# Designing a minibinder against a DUF1566 protein

An exposed β-strand poses a particular chemical problem. Its backbone polar groups are content in water, so a partner that covers them must supply replacement hydrogen bonds while fitting the greasy and charged side chains nearby. Our site combines such a strand with loops and a short helix, on a DUF1566 domain-containing protein from Pseudomonadota, possibly one domain of a longer chain.

Target sequence: MAYEDWRLPNAKELHTVLDYSRSPDTSSSAAVDPLFNATSFVNEEGVTDWGYYWTSTTHVDNNGEGRSAAYVSFGRALGYMNSTVMDVHGAGAQRSNSKSNVADEPGAQTVSGVNGIFYSKGPQGDILRLDNKVRCVRNITI

Starting binder, 63 residues: SNRKKGAVPPNGDYLIMPDHDPENPERPYVLVLIAPDGTPLKRMDVIEDEIEDAVEYMKKLVQ

This is the structural model for those sequences.
Amino acid sequence: MAYEDWRLPNAKELHTVLDYSRSPDTSSSAAVDPLFNATSFVNEEGVTDWGYYWTSTTHVDNNGEGRSAAYVSFGRALGYMNSTVMDVHGAGAQRSNSKSNVADEPGAQTVSGVNGIFYSKGPQGDILRLDNKVRCVRNITI
Amino acid sequence: SNRKKGAVPPNGDYLIMPDHDPENPERPYVLVLIAPDGTPLKRMDVIEDEIEDAVEYMKKLVQ
């Protein structure tokens, strides 16, 4: 697909298409209408889940040293707290992180989990992923 | 069910949102036409060569 004609949605646009009545736990699905395609994967707990999606909504963090972007989870929004993986924020949650390499993220810890290593950061232990997904948009102006 | 509504794209625009579905190799590109309120109106599963024609079709639906 030629992505030069497509853009990254902002956070508002992603929230507009989310269906907050849906989740892995309540409907065994992503938090979107079934008309959308939402590719699943096996998450850090070894269960079926749906990914984080980048937005174009950004801000400068920590004295201008880096740039963070918001992402929205179409599935669970996991945290690692008290040596336990939990769905801390729930489907449709918006979080943010640096767009730099997660493995080198300052303040992130590496955890050996039941489904391989994962990275965890912050007071709620937000589980970070190496590759957040992208779902682009085009406007139709009428 | 309590489906979120009310967030509207800037200028009240319709949106087209693409995806790639590796589980449908015959027509792996998915396009969804979305109303300004976030309601999905139409889905088209296409091959790469059909993408721009599908976009033009969706544009005509809302004009």
């Amino acid at each position: 697909m030629a992505y030069e004609d497509w853009r990254l949605p902002n956070a508002k646009e992603l929230h507009t298409v989310l269906d907050y009545s849906r989740s892995p736990d309540t409907s065994s699905s992503a938090a979107v209408d079934p008309l959308f395609n939402a590719t699943s994967f096996v998450n850090e707990e070894g269960v079926t889940d749906w990914g984080y999606y980048w937005t174009s909504t950004t801000h400068v963090d920590n004295n201008g040293e880096g740039r963070s972007a918001a992402y929205v989870s179409f599935g669970r929004a996991l945290g690692y707290m008290n040596s336990t993986v939990m769905d801390v924020h729930g489907a449709g949650a918006q979080r943010s992180n640096s767009k730099s390499n997660v493995a080198d993220e300052p303040g992130a810890q590496t955890v050996s989990g039941v489904n391989g290593i994962f990275y965890s950061k912050g007071p709620q232990g937000d589980i970070l992923r190496l590759d957040n997904k992208v779902r682009c948009v085009r406007n139709i102006t009428i | 069910s309590n489906r979120k509504k009310g967030a509207v794209p800037p200028n009240g625009d319709y949106l087209i949102m693409p995806d790639h579905d590796p589980e449908n190799p015959e027509r792996p590109y998915v396009l969804v036409l979305i109303a300004p309120d976030g309601t999905p109106l139409k889905r088209m599963d296409v091959i790469e060569d059909e993408i721009e024609d599908a976009v033009e079709y969706m544009k005509k639906l809302v004009q």

All structures and binding effects here come from computation, not measurement.

The binder's first strand pairs with the target around Arg138 and Ile140. Its second and third strands approach the loop containing the target's Leu35, Phe36 and Asn37, and its helix lies against the target's Trp6, Arg138 and Ile140. Each round mutates the incumbent, the best binder so far, beginning with the starting sequence.

## Round 1: D19S

Our model suggests that D19S severely hinders recognition of the target. Asp19, in the binder's first strand, hydrogen-bonds to the target's Asn37 and forms a salt bridge with Arg135, packing against both. With serine, no reliable bound arrangement emerges. A short, neutral side chain cannot replace the salt bridge, which probably matters here. The starting binder remains the incumbent.

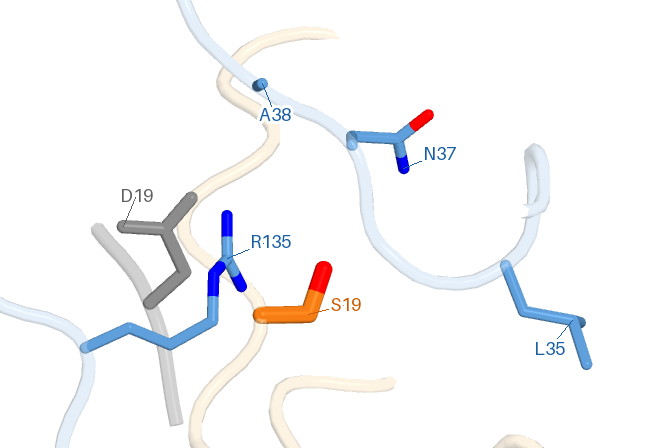
D19S beside the target's Leu35, Asn37 and Arg135, with the old side chain gray, the new one orange and target residues blue. Each close-up shows one of several predicted models, with close polar atoms joined by dashes; the description keeps to bonds found in a majority of the models.

## Round 2: E52Y/Q63L

E52Y/Q63L, applied to this binder, yields a much looser predicted complex. Glu52, on the binder's helix, makes a salt bridge to the target's Arg138, although it also sits near the like-charged Asp5. Tyr52 exchanges these for packing against the target's Tyr3, and the binder's Lys59 now lies near the positive Arg138. Position 63 makes no lasting contact as either residue. The lost salt bridge is the likelier cause, though the pair is not separated. Both mutations are dropped.

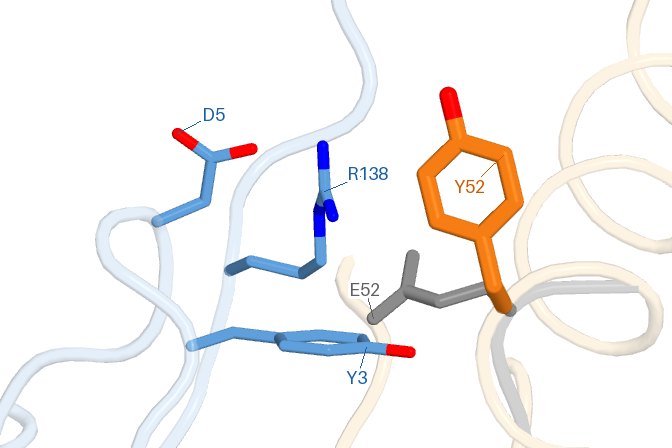
E52Y with the target's Tyr3, Asp5 and Arg138.

## Round 3: R3K/L15F

For the binder carrying R3K/L15F, association is predicted to be strongly disfavored relative to the incumbent. The binder's Arg3, in a loop, has no steady partner, while Leu15, in the first strand, rests against the target's Asn139. The variant cannot be placed with confidence. A rigid ring may fit poorly where leucine sat, but R3K could also contribute, and neither is kept.

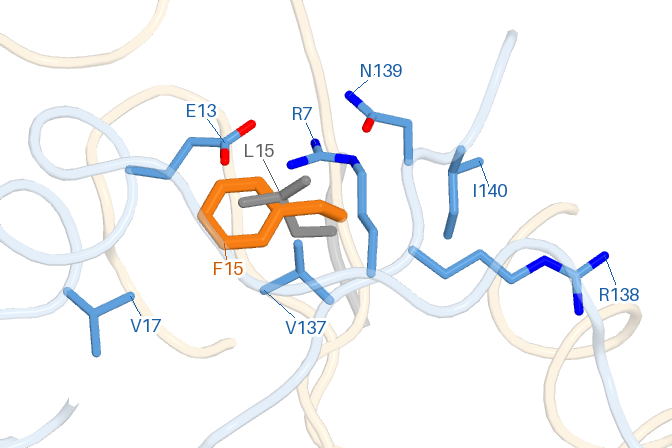
L15F among the target's Glu13, Val137, Arg138 and Asn139.

## Round 4: V8I/Y14M

If V8I/Y14M is tested, it should come out far behind the incumbent. The binder's loop residue Val8 only grazes the target's Lys12 and Thr16. Tyr14, in the first strand, pairs its backbone with the target's Ile140 and packs against Ile140 and Ile142. No dependable complex is found for the variant. Flexible methionine may support this pairing less well than a flat ring, though the mutations cannot be judged separately. The incumbent stands.

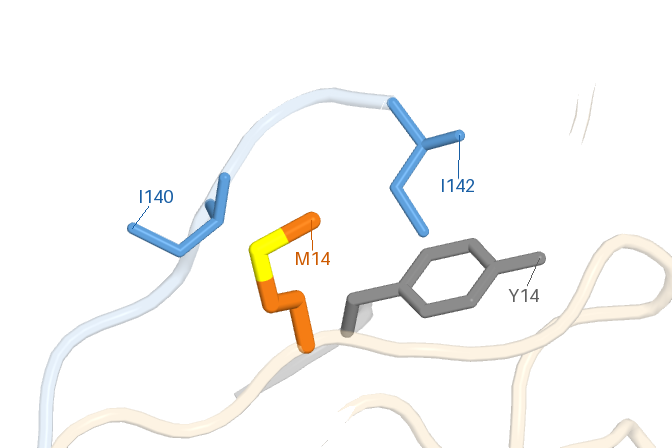
Y14M next to the target's Ile140 and Ile142.

## Round 5: Y29R/I34V

Our model suggests that Y29R/I34V hinders recognition of the target, plainly but not drastically. Both positions lie in the binder's second strand. Tyr29 packs against the target's Met1, whereas Arg29 finds no stable partner. Ile34 touches the target's Val17 and Phe36, but valine, one carbon smaller, reaches only Phe36. The binder also loses the packing of Asp19 on Arg135 and of Asp21 on Asn37. Reduced nonpolar contact at either position could be responsible, and the pair is discarded.

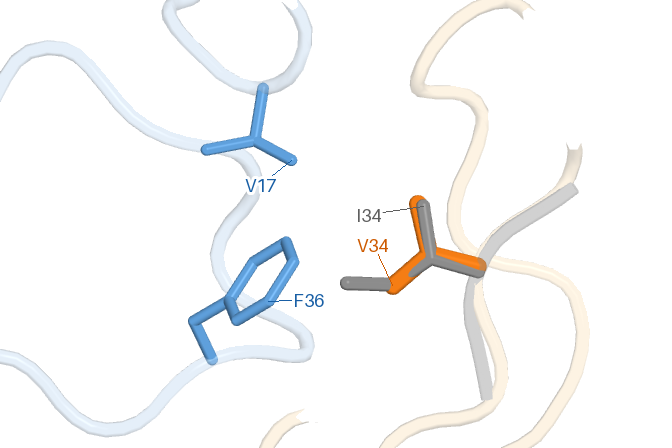
I34V with the target's Val17 and Phe36.

## Round 6: D13G/I34L

D13G/I34L, applied to this binder, is expected to give far weaker binding. Asp13, just before the binder's first strand, hydrogen-bonds to the target's Asn139 and packs against Asn139 and Ile140. Glycine removes that side chain and frees the backbone, while leucine reshapes the residue facing the target's Val17 and Phe36. The variant has no convincing placement, and either change might explain that. Neither goes forward.

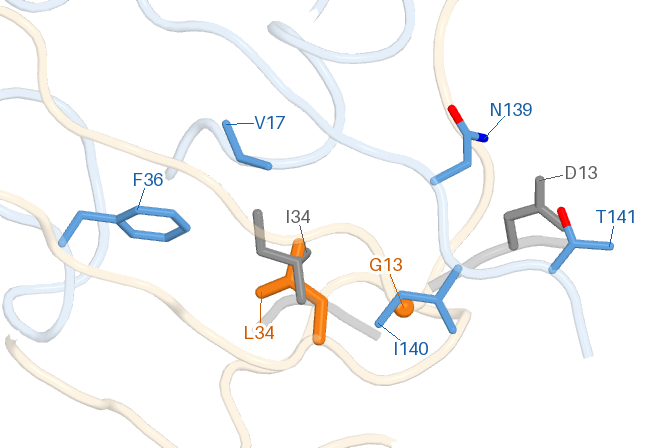
D13G/I34L laid onto the earlier design's pose, with the target's Val17, Phe36, Asn139 and Ile140.

## Round 7: D19Q/I51D

For the binder carrying D19Q/I51D, modelled association is heavily disfavored relative to the incumbent. Glutamine can hydrogen-bond, but lacks the charge that Asp19 offers the target's Arg135. I51D puts a charge on the binder's helix where isoleucine packed against the target's Met1. The bound arrangement becomes uncertain. This agrees with round 1 in suggesting a need for charge at position 19, although I51D clouds the comparison. The incumbent is unchanged.

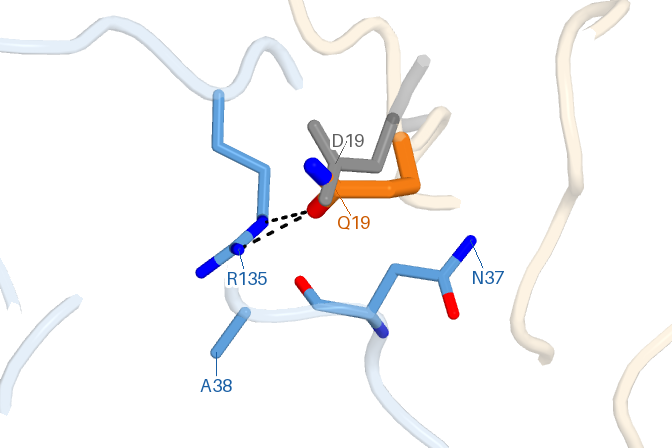
D19Q near the target's Asn37, Ala38 and Arg135.

## Round 8: H20F/K42A

If H20F/K42A is tested, it should come out ahead of the incumbent. Position 20, in the binder's first strand, only brushes the target's Asn37 and Thr39, as histidine or phenylalanine. Position 42, in the third strand, likewise only skims the target's Leu35, as lysine or alanine. The contacts do not explain the gain, and neither mutation can take sole credit. Both enter the new incumbent.

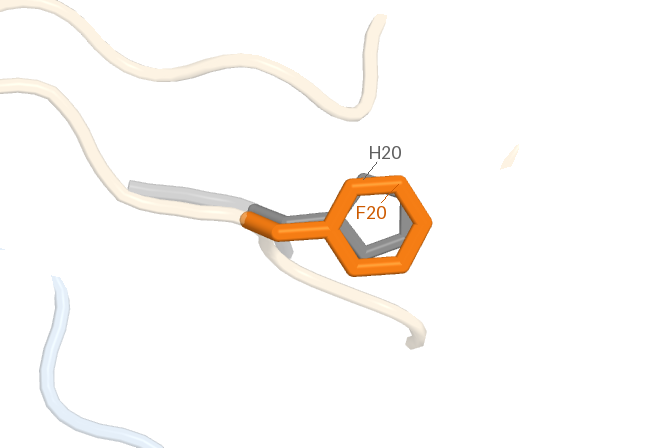
H20F, with no target residue close enough to be drawn.

## Round 9: M17R

Our model suggests that M17R greatly impairs recognition of the target. Met17, in the binder's first strand, nestles among the target's Phe36, Arg135 and Val137, with Val17 nearby. Arginine leaves no trustworthy complex. It would bring a positive charge into largely nonpolar surroundings, close to the already positive Arg135, which plausibly explains the loss. Methionine stays.

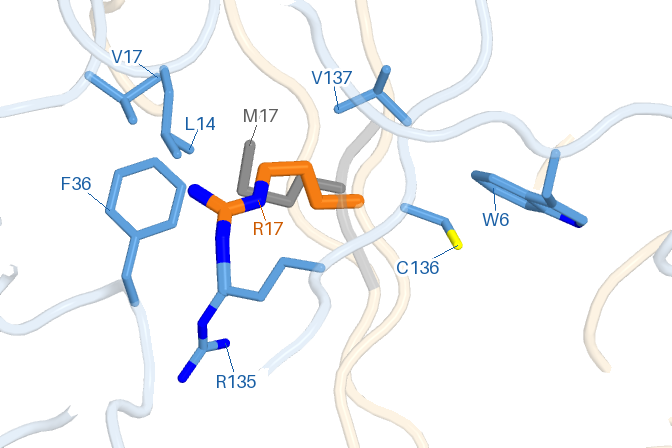
M17R among the target's Val17, Phe36, Arg135 and Val137.

## Round 10: L15Y

L15Y, applied to this binder, yields a far looser binder by prediction. In the incumbent, Leu15 packs against the target's Glu13 and Asn139, and tyrosine keeps both contacts. However, the binder's Met17 loses its hold on the target's Phe36. Together with round 3, this suggests that an aromatic ring at position 15 disturbs the fit of the strand. Leucine is retained.

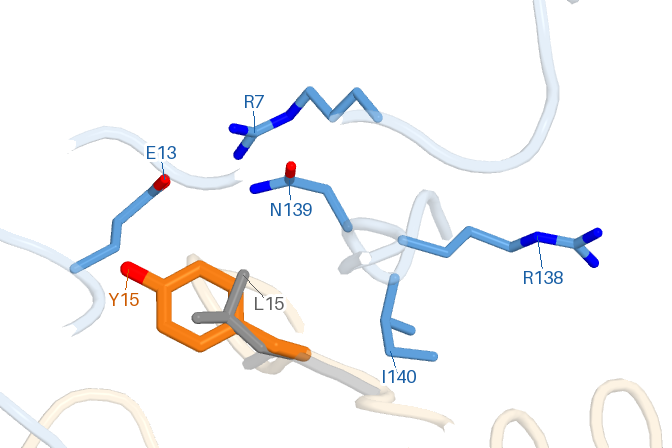
L15Y with the target's Arg7, Glu13 and Asn139.

## Round 11: I16Y

For the binder carrying I16Y, predicted association is much less favorable than for the incumbent. The binder's Ile16 packs against the target's Trp6 and Ile140 and pairs its backbone with Arg138. Tyrosine keeps only the Trp6 contact, and the binder shifts. Its Phe20 gains a backbone hydrogen bond to the target's Thr39, but Asp13 and Asp19 lose their hydrogen bonds to Asn139 and Asn37, and Asp19 stops packing on Arg135. The ring appears to be the wrong shape for this space, and is not kept.

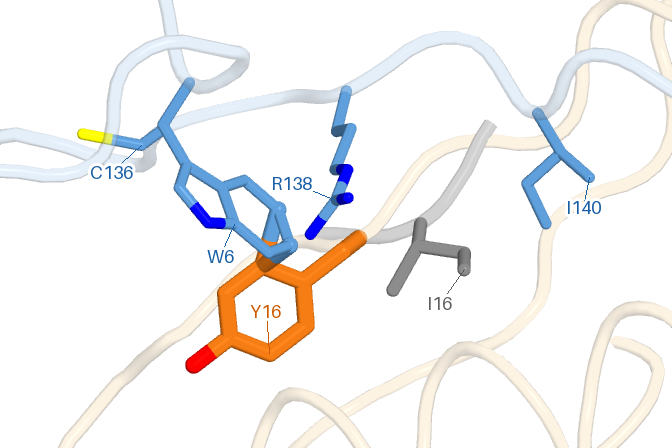
I16Y beside the target's Trp6, Arg138 and Ile140.

## Round 12: I16L

If I16L is tested, it should fall well short of the incumbent, by a wide margin. Leucine preserves the packing against the target's Trp6 and Ile140 and the backbone bond to Arg138, so the contacts offer no explanation. One possibility is that isoleucine's β-branching, absent from both leucine and tyrosine, steadies the binder's strand. Ile16 remains.

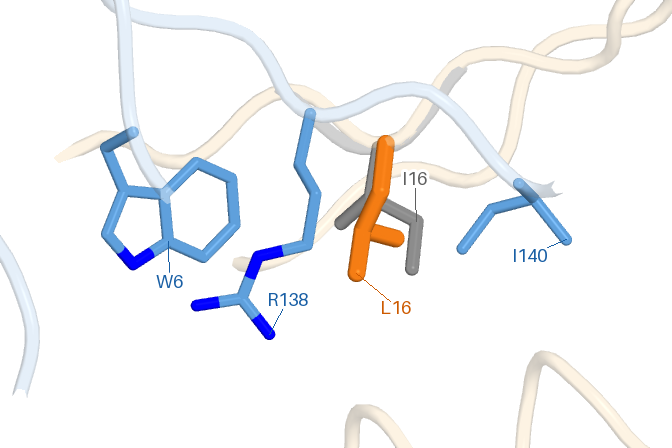
I16L with the target's Trp6, Arg138 and Ile140.

## Round 13: R43L

Our model suggests that R43L sharply weakens recognition of the target. Arg43, in the binder's third strand, packs against the target's Leu35 and hydrogen-bonds to its backbone. Leucine could supply packing but has no side-chain donor, and the variant has no well-defined bound position. The missing hydrogen bond is a reasonable suspect. The mutation is set aside.

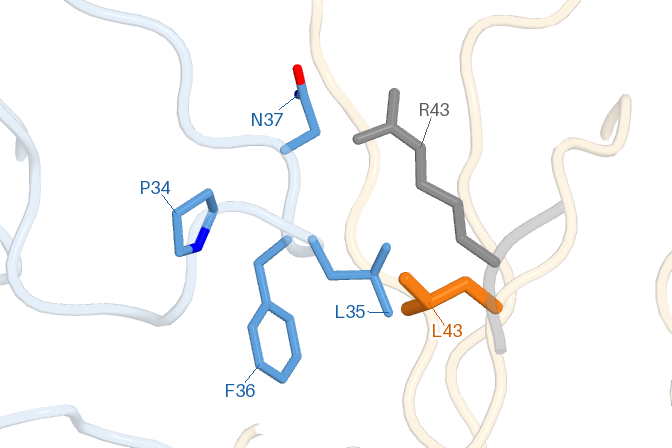
R43L laid onto the earlier design's pose, with the target's Pro34, Leu35, Phe36 and Asn37.

## Round 14: R43S

R43S, applied to this binder, gives much weaker computed binding. Again no reliable complex emerges. Serine can donate a hydrogen bond, but is probably too short to reach the backbone of the target's Leu35 or pack as arginine does. Polarity alone seems insufficient, and the incumbent keeps Arg43.

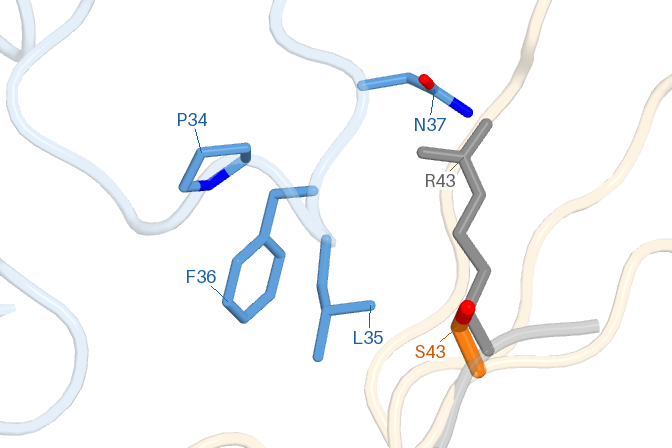
R43S near the target's Pro34, Leu35, Phe36 and Asn37.

## Round 15: P18L

For the binder carrying P18L, association is predicted to be favored over the incumbent. Pro18, in the binder's first strand, packs against the target's Trp6 and Cys136. Leucine keeps the Trp6 contact and replaces the packing on Cys136 with a backbone-to-backbone hydrogen bond. Proline has no amide hydrogen to donate, so replacing it probably lets the strand pairing extend. P18L joins H20F/K42A in the incumbent.

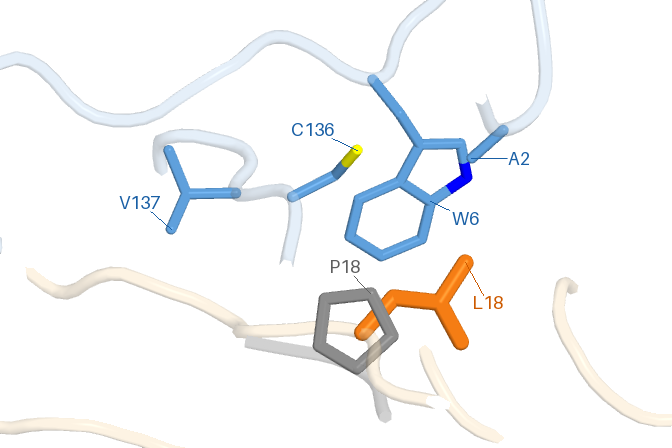
P18L with the target's Trp6, Cys136 and Val137.

## Round 16: K5E/F20I

If K5E/F20I is tested, it should come out about level with the incumbent. The binder's loop residue Lys5 packs against the target's Tyr20, a contact that glutamate does not maintain. The binder's Phe20 now makes a backbone hydrogen bond to the target's Asn37, and isoleucine preserves it, as a main-chain interaction allows. Both positions seem tolerant, unless opposing effects cancel. The incumbent stays.

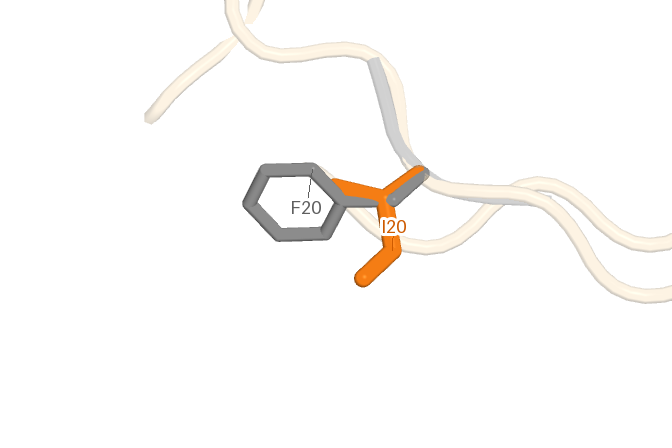
F20I, with no target residue near enough to be drawn.

## Round 17: R43F

Our model suggests that R43F seriously hinders recognition of the target. Phenylalanine still packs against the target's Leu35 but cannot hydrogen-bond to its backbone. The binder's Met17 gains contact with the target's Val17, while Asp19 and Asp21 both lose contact with Asn37. Leucine, serine and phenylalanine together suggest that position 43 needs both length and a donor. Arginine is kept.

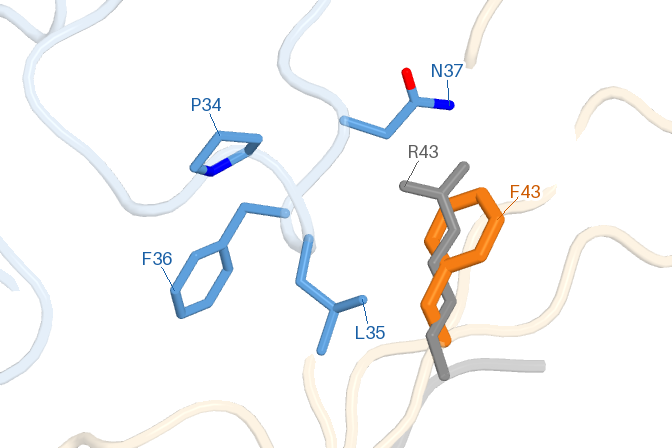
R43F beside the target's Pro34, Leu35, Phe36 and Asn37.

## The resulting binder

The best design carries P18L/H20F/K42A. It is predicted to bind far better than the starting binder, with a confidently modelled interface.

Final sequence: SNRKKGAVPPNGDYLIMLDFDPENPERPYVLVLIAPDGTPLARMDVIEDEIEDAVEYMKKLVQ

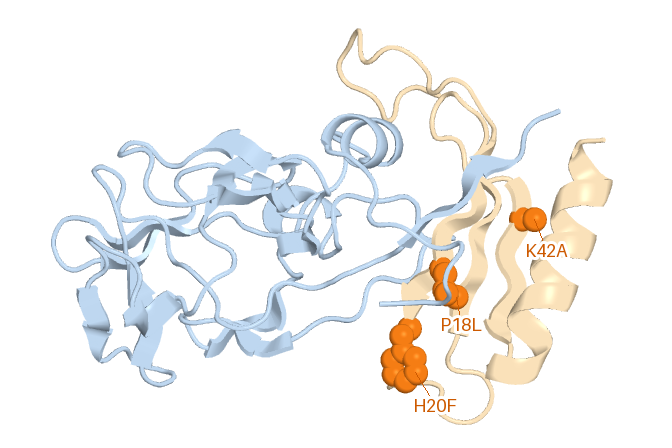
The whole final complex, with the target pale blue, the binder pale orange and the side chains that differ from the start as orange spheres.

## What this target wants

The predictions favor a binder strand that pairs, through positions 14, 16 and 18, with the backbone of the target's Ile140, Arg138 and Cys136. Along that strand they prefer leucine over an aromatic ring at 15, isoleucine specifically at 16, and nonpolar methionine over arginine at 17. Position 18 does better with leucine, which offers a backbone donor, than with proline.

Among polar contacts, they favor the binder's Asp19 facing the target's Arg135 and Asn37, and its Arg43 reaching the backbone of Leu35. The binder's Asp13, Tyr14, Ile34 and Glu52 also look worth keeping, though they were changed only in pairs. Phe20 and Ala42 help as a pair, for reasons the contacts leave open.

The predictions argue against removing the charge at 19, the long donor at 43 or the nonpolar character at 17, and against assuming that a similar side chain will do: at position 16, even an isomer carries a large predicted cost.